Side-chain changes in a minibinder against a Mur ligase C-terminal domain

An arginine on a loop, with a leucine beside it, marks the site studied here on a Mur ligase C-terminal domain-containing protein from an uncultured bacterium. Around it lie serine-bearing helical surface, a hydrophobic patch and scattered charges. The binder was a helical minibinder of 66 residues. All structures and binding changes below were predicted by computation, not observed in experiments.

Target sequence: MAAIGAVFAWGLSPLEIKKALPQLKGVAHRLEFVREFKGVKYYNDTAATIPDAAISALGSFEKSIVLIAGGSDKNLDFSAFASQICDKANHLILLKGDATNKLLDKIRKCGEESFVNSIEVVDSMESAVLAAKKIAEVNSVVLLSPGAASFGLFANEFDRGDKFRDAVKKLK

Starting binder sequence: SEELYREAAEYAYRYAKAYAKKFGFSDEEQIQFNFLVQMQVEEAKKESPEALERLRAYALNFLASQ

Here is the predicted structure of the unmutated complex.
């Protein structure tokens, strides 16, 4: 998947780029559009099991972002992801876990007090999506891009993504 | 360095935005293109500082030519 993109930014024509993009769009669990509901677009990027992937996803949007992130740690460095969250995310919802604890420690150092105080930590994807729905503004994005492993709350990253899809599709 | 990484990522973002606007990408195409370009920044970071510098220079040259 990532190998398809490695060359495209540097020398491809606009037409060549546009021909490649639908292949990325159709990949389940990797920046997958799930639903637009009441003017808010929901994206599933549960495949982001490491910080680098989540940084890439977070940087893909111009609009206001409600980020759902965090979870379990496989002894990774979260410094860059925390910095990008402070820089790019308008709202943050964190899935309970030890990666979340590391992220919070870093975010408290770079985030404004009001942003830090508004962060919600949840213990289910249903709670995450409901929290995101409550806070998301019209024309904003809700992005699941955890940047962390799934094994604390979920069977695997695909289970995590499926629960996100289900919760989003059930929104009323 | 962290400074080089932050600059490369920022210029890559601005590049992707300017490119998509110039060539008439739809909103969804712009999102996917931004993601593609940011993935390349992350791969360059893993590869070497020189790879980040090349990416930053490429993005900056495009932006300067607009």
């Amino acid at each position: 998947m990532a190998a398809i993109g490695a060359v495209f930014a540097w020398g491809l024509s606009p037409l060549e780029i546009k021909k490649a993009l639908p292949q990325l769009k159709g990949v389940a669990h990797r920046l997958e559009f799930v639903r637009e509901f009441k003017g808010v677009k929901y994206y599933n990027d549960t495949a982001a099991t490491i910080p680098d992937a989540a940084i890439s996803a977070l940087g893909s949007f111009e609009k206001s972002i409600v980020l759902i992130a965090g979870g379990s740690d496989k002894n990774l460095d979260f410094s860059a992801f925390a910095s990008q969250i402070c820089d790019k995310a308008n709202h943050l919802i964190l899935l309970k876990g030890d990666a979340t604890n590391k992220l919070l420690d870093k975010i408290r150092k770079c985030g404004e007090e009001s942003f830090v105080n508004s962060i919600e930590v949840v213990d289910s994807m249903e709670s995450a999506v409901l929290a995101a729905k409550k806070i998301a503004e019209v024309n904003s994005v809700v992005l699941l891009s955890p940047g962390a492993a799934s094994f604390g709350l979920f069977a695997n990253e695909f289970d995590r993504g499926d629960k996100f899809r289900d919760a989003v599709k059930k929104l009323k | 360095s962290e400074e080089l990484y932050r600059e490369a990522a920022e210029y890559a973002y601005r590049y992707a935005k300017a490119y998509a606007k110039k060539f008439g990408f739809s909103d969804e195409e712009q999102i996917q293109f931004n993601f593609l370009v940011q993935m390349q920044v992350e791969e360059a970071k893993k590869e070497s500082p020189e790879a980040l510098e090349r990416l930053r220079a490429y993005a900056l040259n495009f932006l300067a030519s607009q």

Each candidate was made from, and compared with, the parent sequence, meaning the best binder up to that point.

Candidate 1. Asp27Glu, Phe35Tyr, Glu42Val and Tyr58Phe were combined. Asp27 had no steady contact, Phe35 lay against target Leu31, Ser56 and Ala57, Glu42 sat near the like-charged target Asp52, and Tyr58 touched target Trp10. Predicted affinity increased, and all four were kept. Glu27 paired with target Lys41 and Lys63, Tyr35 added a hydrogen bond to target Arg30, Val42 rested on Asp52, and Phe58 on target Ala9 and Trp10. New polar bonds and reduced repulsion may both have helped.

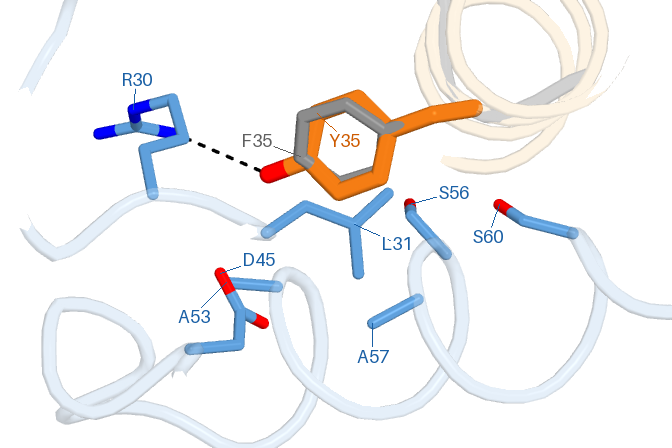
Phe35Tyr near target Arg30, Leu31, Ser56 and Ala57, with the old side chain gray, the new one orange and target residues blue. The close-ups each come from a single predicted structure, whose polar contacts are dashed; the description keeps to bonds found in a majority of the models.

Candidate 2. Tyr19Ile replaced a first-helix ring that touched target Pro14 and Ile17 and hydrogen-bonded to the backbone of target Leu12. The change was predicted to be beneficial and entered the parent sequence. Ile19 retained only the Pro14 contact, so the gain may have arisen elsewhere, as where binder Asn34 formed a new hydrogen bond to target Ser60.

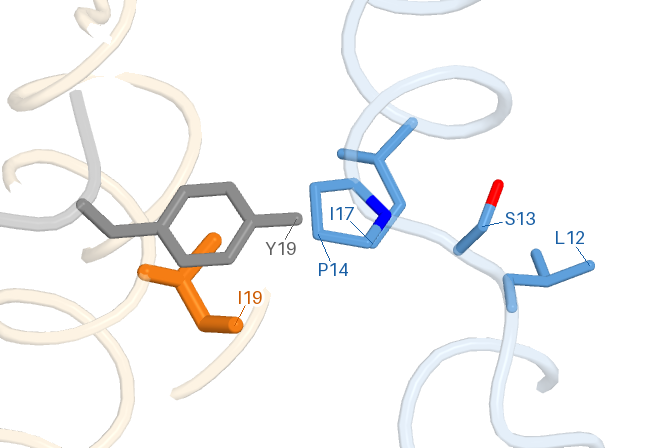
Tyr19Ile near target Leu12, Pro14 and Ile17.

Candidate 3. Phe58Tyr restored a third-helix hydroxyl where Phe58 no longer had a steady contact. This was predicted to be neutral, and Phe58 stayed. Tyr58 reached target Trp10, apparently to little effect.

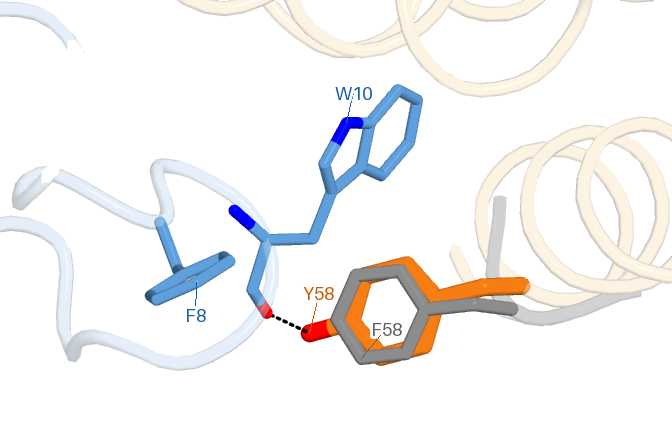
Phe58Tyr near target Phe8 and Trp10.

Candidate 4. Tyr35Gln exchanged a second-helix residue that, in this parent sequence, lay on target Leu31 and Ala57 and hydrogen-bonded to target Asp45. The candidate was predicted to bind far worse and was dropped. It could not be placed reliably on the target, suggesting that a flexible amide cannot replace the ring's broad nonpolar surface.

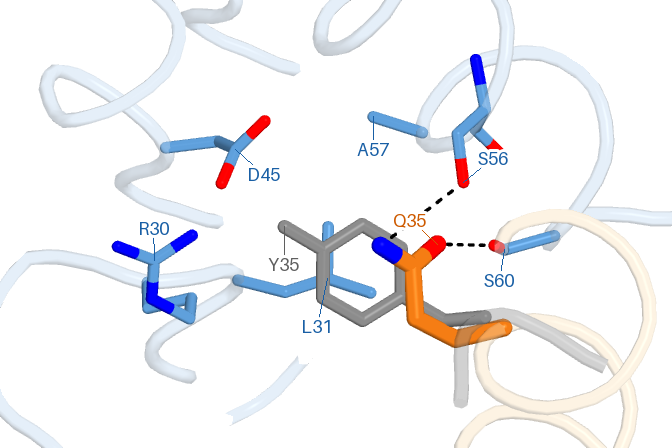
Tyr35Gln near target Leu31, Asp45 and Ala57.

Candidate 5. Phe23Glu was paired with Ala59Phe. Phe23, ending the first helix, touched target Pro14, while Ala59 in the third had no steady partner. The pair was predicted to strengthen binding and was carried forward. Glu23 still met Pro14 and Phe59 found no lasting contact, which left the gain unexplained.

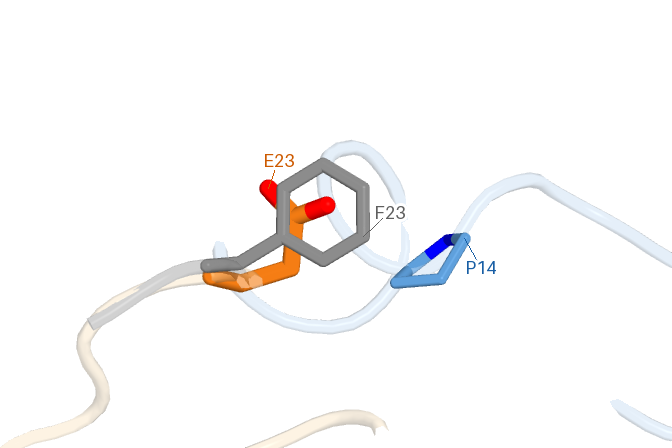
Phe23Glu beside target Pro14.

Candidate 6. Met39Glu introduced an acid in the second helix, where methionine had rested on target Ala53. Predicted affinity increased, and this became the parent sequence. Glu39 only grazed target Ser56, but binder Arg6 gained a salt bridge to target Asp87, and binder Tyr13 and Glu28 met target Glu62 and Phe33, respectively. The benefit was perhaps indirect.

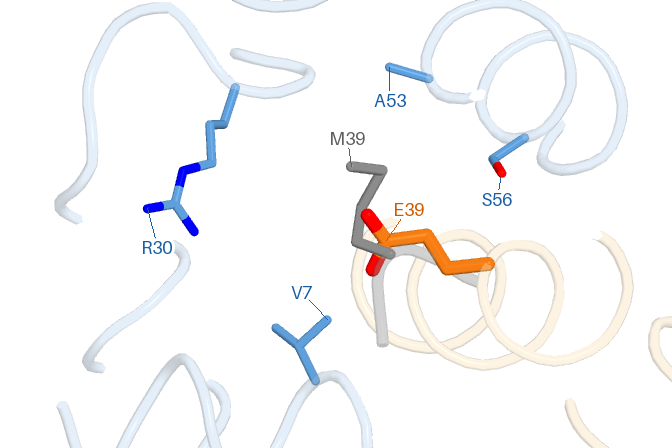
Met39Glu near target Arg30, Ala53 and Ser56.

Candidate 7. Tyr35Phe removed the hydroxyl from a residue that contacted target Leu31, Ser56 and Ala57 and bonded through its backbone to target Ser60. The change was predicted to be deleterious, so Tyr35 remained. Phe35 preserved the packing and touched target Arg30, but lost the Ser60 bond. The hydroxyl may help seat the ring, given Tyr35's earlier bonds to target Arg30 or Asp45, although neither appeared in this parent sequence.

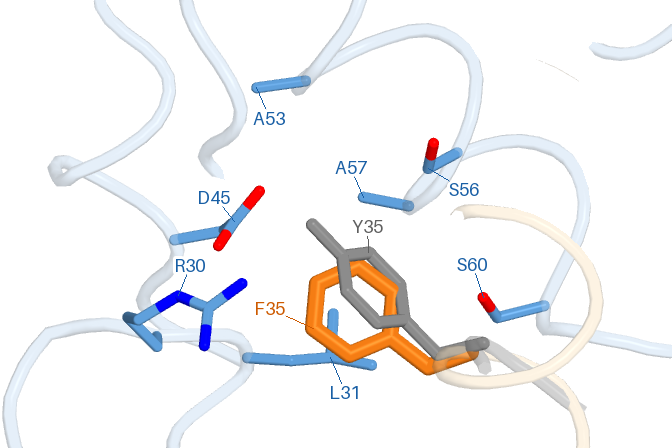
Tyr35Phe near target Arg30, Leu31, Asp45 and Ser60.

Candidate 8. Phe33Ile altered a second-helix residue lying against target Ile17 and Leu21. It was predicted to weaken binding and was not kept. Ile33 touched the same residues, but its smaller, branched side chain probably covered this hydrophobic patch less fully.

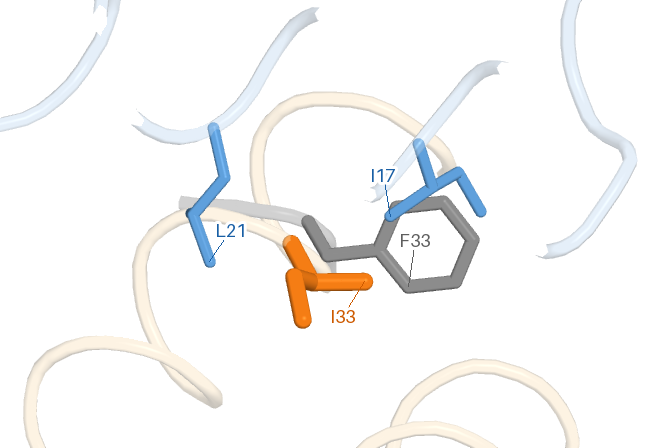
Phe33Ile beside target Ile17 and Leu21.

Candidate 9. Tyr5Phe trimmed a first-helix residue that only brushed target Ile55 and Gln84. Predicted affinity was essentially unchanged, and the parent sequence stood. Phe5 settled against Ile55, and the hydroxyl seemed dispensable at this edge.

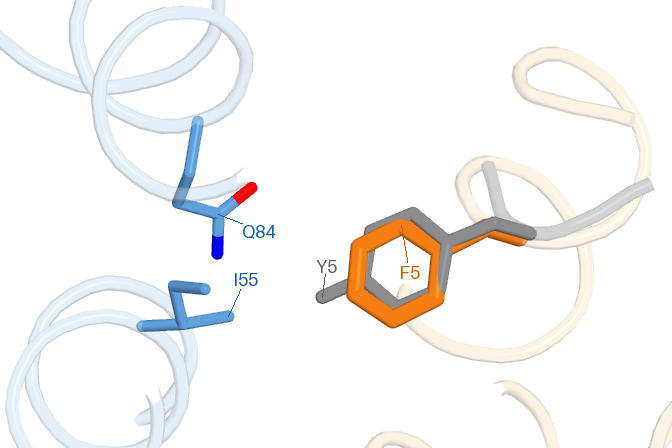
Tyr5Phe beside target Ile55 and Gln84.

Candidate 10. Glu2Arg accompanied Gln32Leu. Glu2 made slight contact with target Ser83, while Gln32, in the second helix, hydrogen-bonded to the backbone of target Arg30 and Leu31. The candidate was predicted to bind worse and was set aside. Arg2 bonded to Ser83 and paired with target Asp87, but Leu32 merely leaned on Leu31. Losing the bonds to the loop may have outweighed those gains.

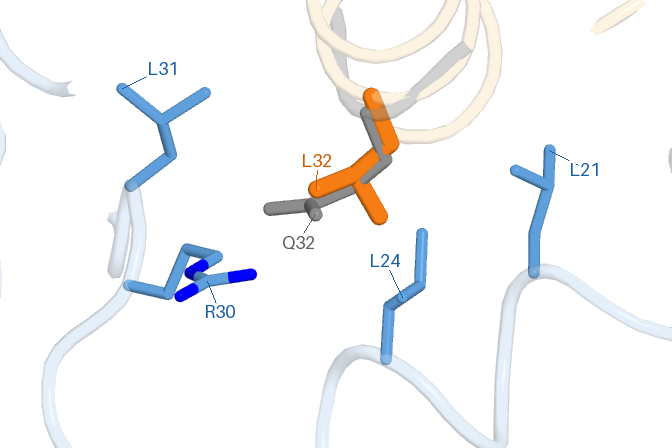
Gln32Leu near target Leu21, Leu24, Arg30 and Leu31.

Candidate 11. Phe33Val placed a small branched residue where the ring covered target Ile17 and Leu21. Predicted affinity decreased sharply, and Phe33 was retained. Val33 still reached both, but the binder shifted on the target. The order phenylalanine, isoleucine, valine suggested that nonpolar bulk mattered here.

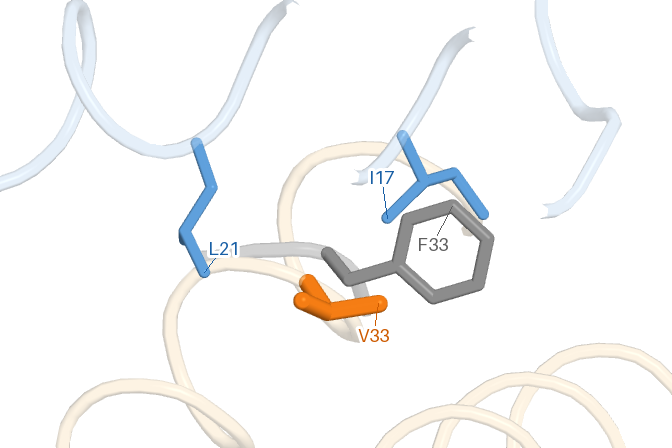
Phe33Val beside target Ile17 and Leu21.

Candidate 12. Glu23Pro and Gln32Glu were made together. Glu23 touched target Pro14 and bonded through its backbone to target Lys18, and Gln32 held the backbone of target Arg30 and Leu31. The combination was predicted to be deleterious and was discarded. Pro23 lay on Pro14 and Lys18, and Glu32 touched target Lys25 and formed a salt bridge with Arg30. Both positions lost their hydrogen bonds, so either could have been responsible.

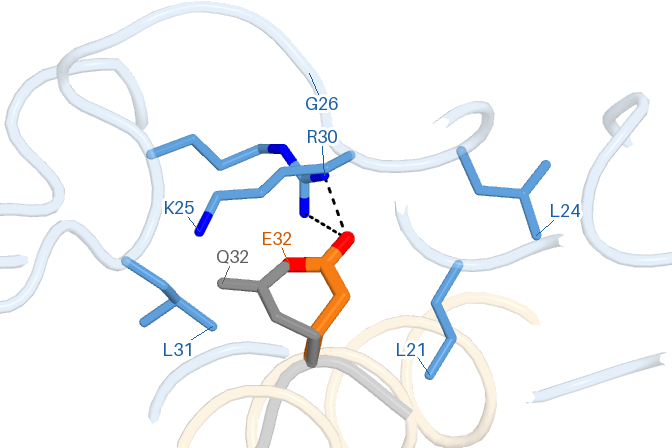
Gln32Glu near target Lys25, Arg30 and Leu31.

Candidate 13. Arg6Gln, Glu27Arg and Glu39Asp altered three charged residues. Arg6 paired with target Asp87, Glu27 paired with target Lys41 and Lys63, and Glu39 skimmed target Ser56. The set was predicted to weaken binding greatly, and none was adopted. No dependable arrangement of the complex emerged. Removing the Arg6 charge and setting arginine opposite lysines were plausible causes, though neither was tested alone.

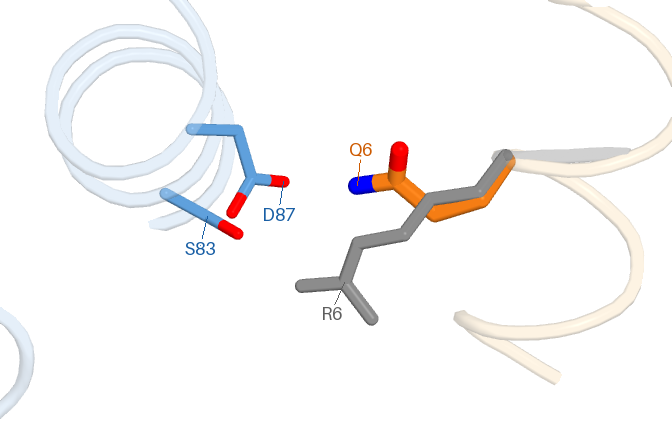
Arg6Gln, overlaid on the parent sequence's pose, near target Ser83 and Asp87.

Candidate 14. Gln32Met replaced the amide that bonded to the backbone of target Arg30 and Leu31. The candidate was predicted to bind much worse and was rejected. Met32 lay instead against target Leu21 and Leu24. Like leucine and glutamate, methionine lacks a side-chain hydrogen-bond donor, and this isolated change suggested that extra hydrophobic contact could not compensate.

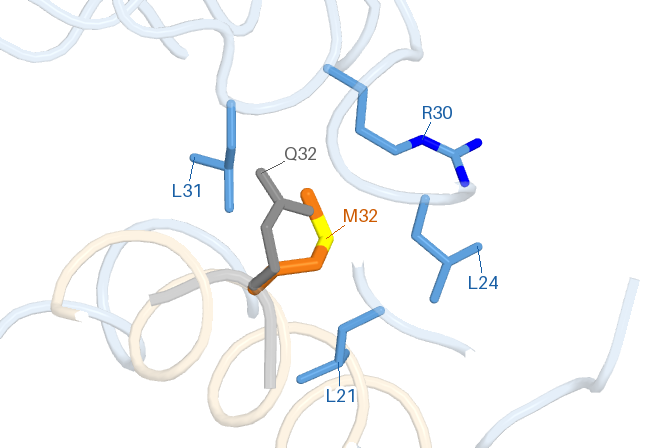
Gln32Met near target Leu21, Leu24, Arg30 and Leu31.

Candidate 15. Glu23Tyr put a ring where glutamate touched target Pro14 and made a backbone bond to target Lys18. Predicted affinity decreased, so Glu23 stayed. Tyr23 kept the Pro14 contact without that bond. An acid may suit the lysine's neighborhood better than an aromatic ring does.

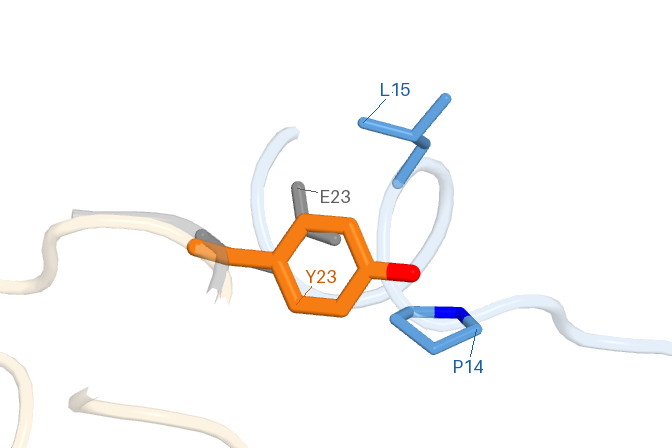
Glu23Tyr beside target Pro14 and Leu15.

Candidate 16. Glu29Leu removed a second-helix charge that formed a salt bridge with target Lys25. This was predicted to be strongly deleterious and was not carried forward. Leu29 contacted target Leu21 instead, which apparently did not repay the lost charge pairing.

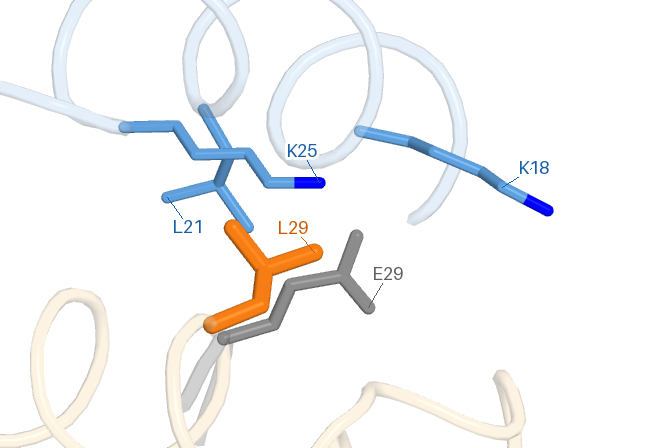
Glu29Leu near target Lys18, Leu21 and Lys25.

Candidate 17. Glu23Lys and Asn34Lys introduced two positive charges. Glu23 contacted target Pro14 and Lys18, and Asn34, in the second helix, touched target Ser60 and bonded to its backbone. The pair was predicted to weaken binding markedly, leaving the parent sequence in place. Lys23 hardly reached Pro14, and Lys34 stayed on Ser60 and paired with target Glu62, while the bridge from binder Arg6 to target Asp87 disappeared. Repulsion near Lys18 or crowding at Ser60 may have contributed.

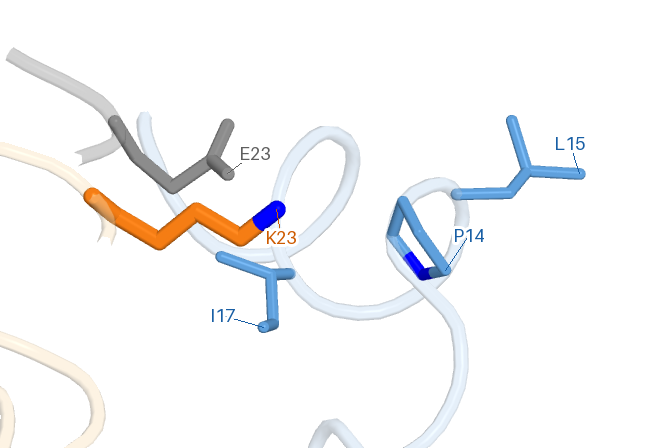
Glu23Lys near target Pro14, Leu15 and Ile17.

Candidate 18. Tyr15Phe, Gln30His and Asn34Ala were combined. Tyr15 grazed target Gly11, Gln30 had no steady partner, and Asn34 bonded to the backbone of target Ser60. The candidate was predicted to bind better, and all three were kept. Phe15 and His30 made no lasting contacts, while Ala34 rested on Ser60. The binder shifted, bringing its Tyr13 onto Ser60 and its Gln38 into a hydrogen bond with the backbone of target Gly59. Alanine may have allowed a closer approach, but its effect was not isolated.

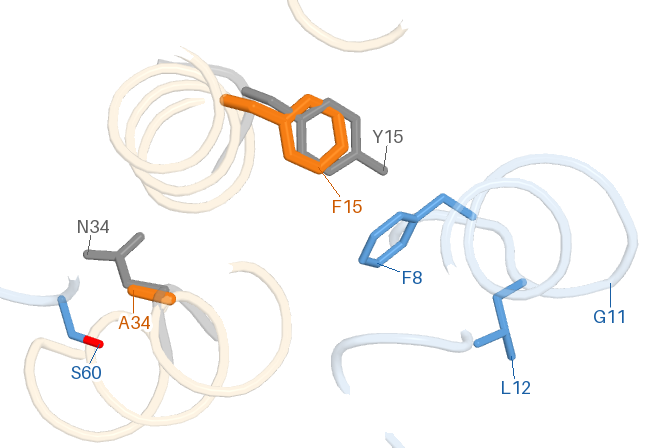
Tyr15Phe and Asn34Ala near target Phe8, Gly11, Leu12 and Ser60.

Candidate 18 was the best overall, with a confidently modelled interface and far stronger predicted binding than the starting binder.

Final binder sequence: SEELYREAAEYAYRFAKAIAKKEGFSEEEHIQFAYLVQEQVVEAKKESPEALERLRAFFLNFLASQ

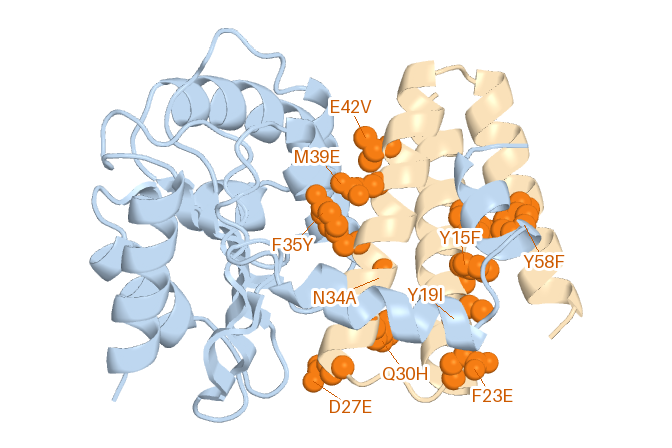
The final complex, with the target pale blue, the binder pale orange and side chains that differ from the start as orange spheres.

The predictions favored an interface carried by the binder's second helix, with Tyr35 spanning target Arg30, Leu31, Ser56 and Ala57, and the Gln32 amide bonded to the loop backbone. They also favored a large hydrophobic residue at binder position 33 and glutamate at 29, although neither kept a steady contact in the final model. Around this core, binder Arg6, Lys17 and Glu27 complemented target Asp87, Glu62 and Lys41, respectively. Small Ala34 against target Ser60 and uncharged Val42 against target Asp52 had support only from combined changes. Glutamate was preferred to tyrosine at binder position 23 and to methionine at 39, while positions 5 and 58 accepted phenylalanine or tyrosine. The predictions argued against removing the ring or hydroxyl at 35, shrinking 33, trading the polar bonds at 29 or 32 for hydrophobic contact and, less certainly, placing positive charges near the target's lysines.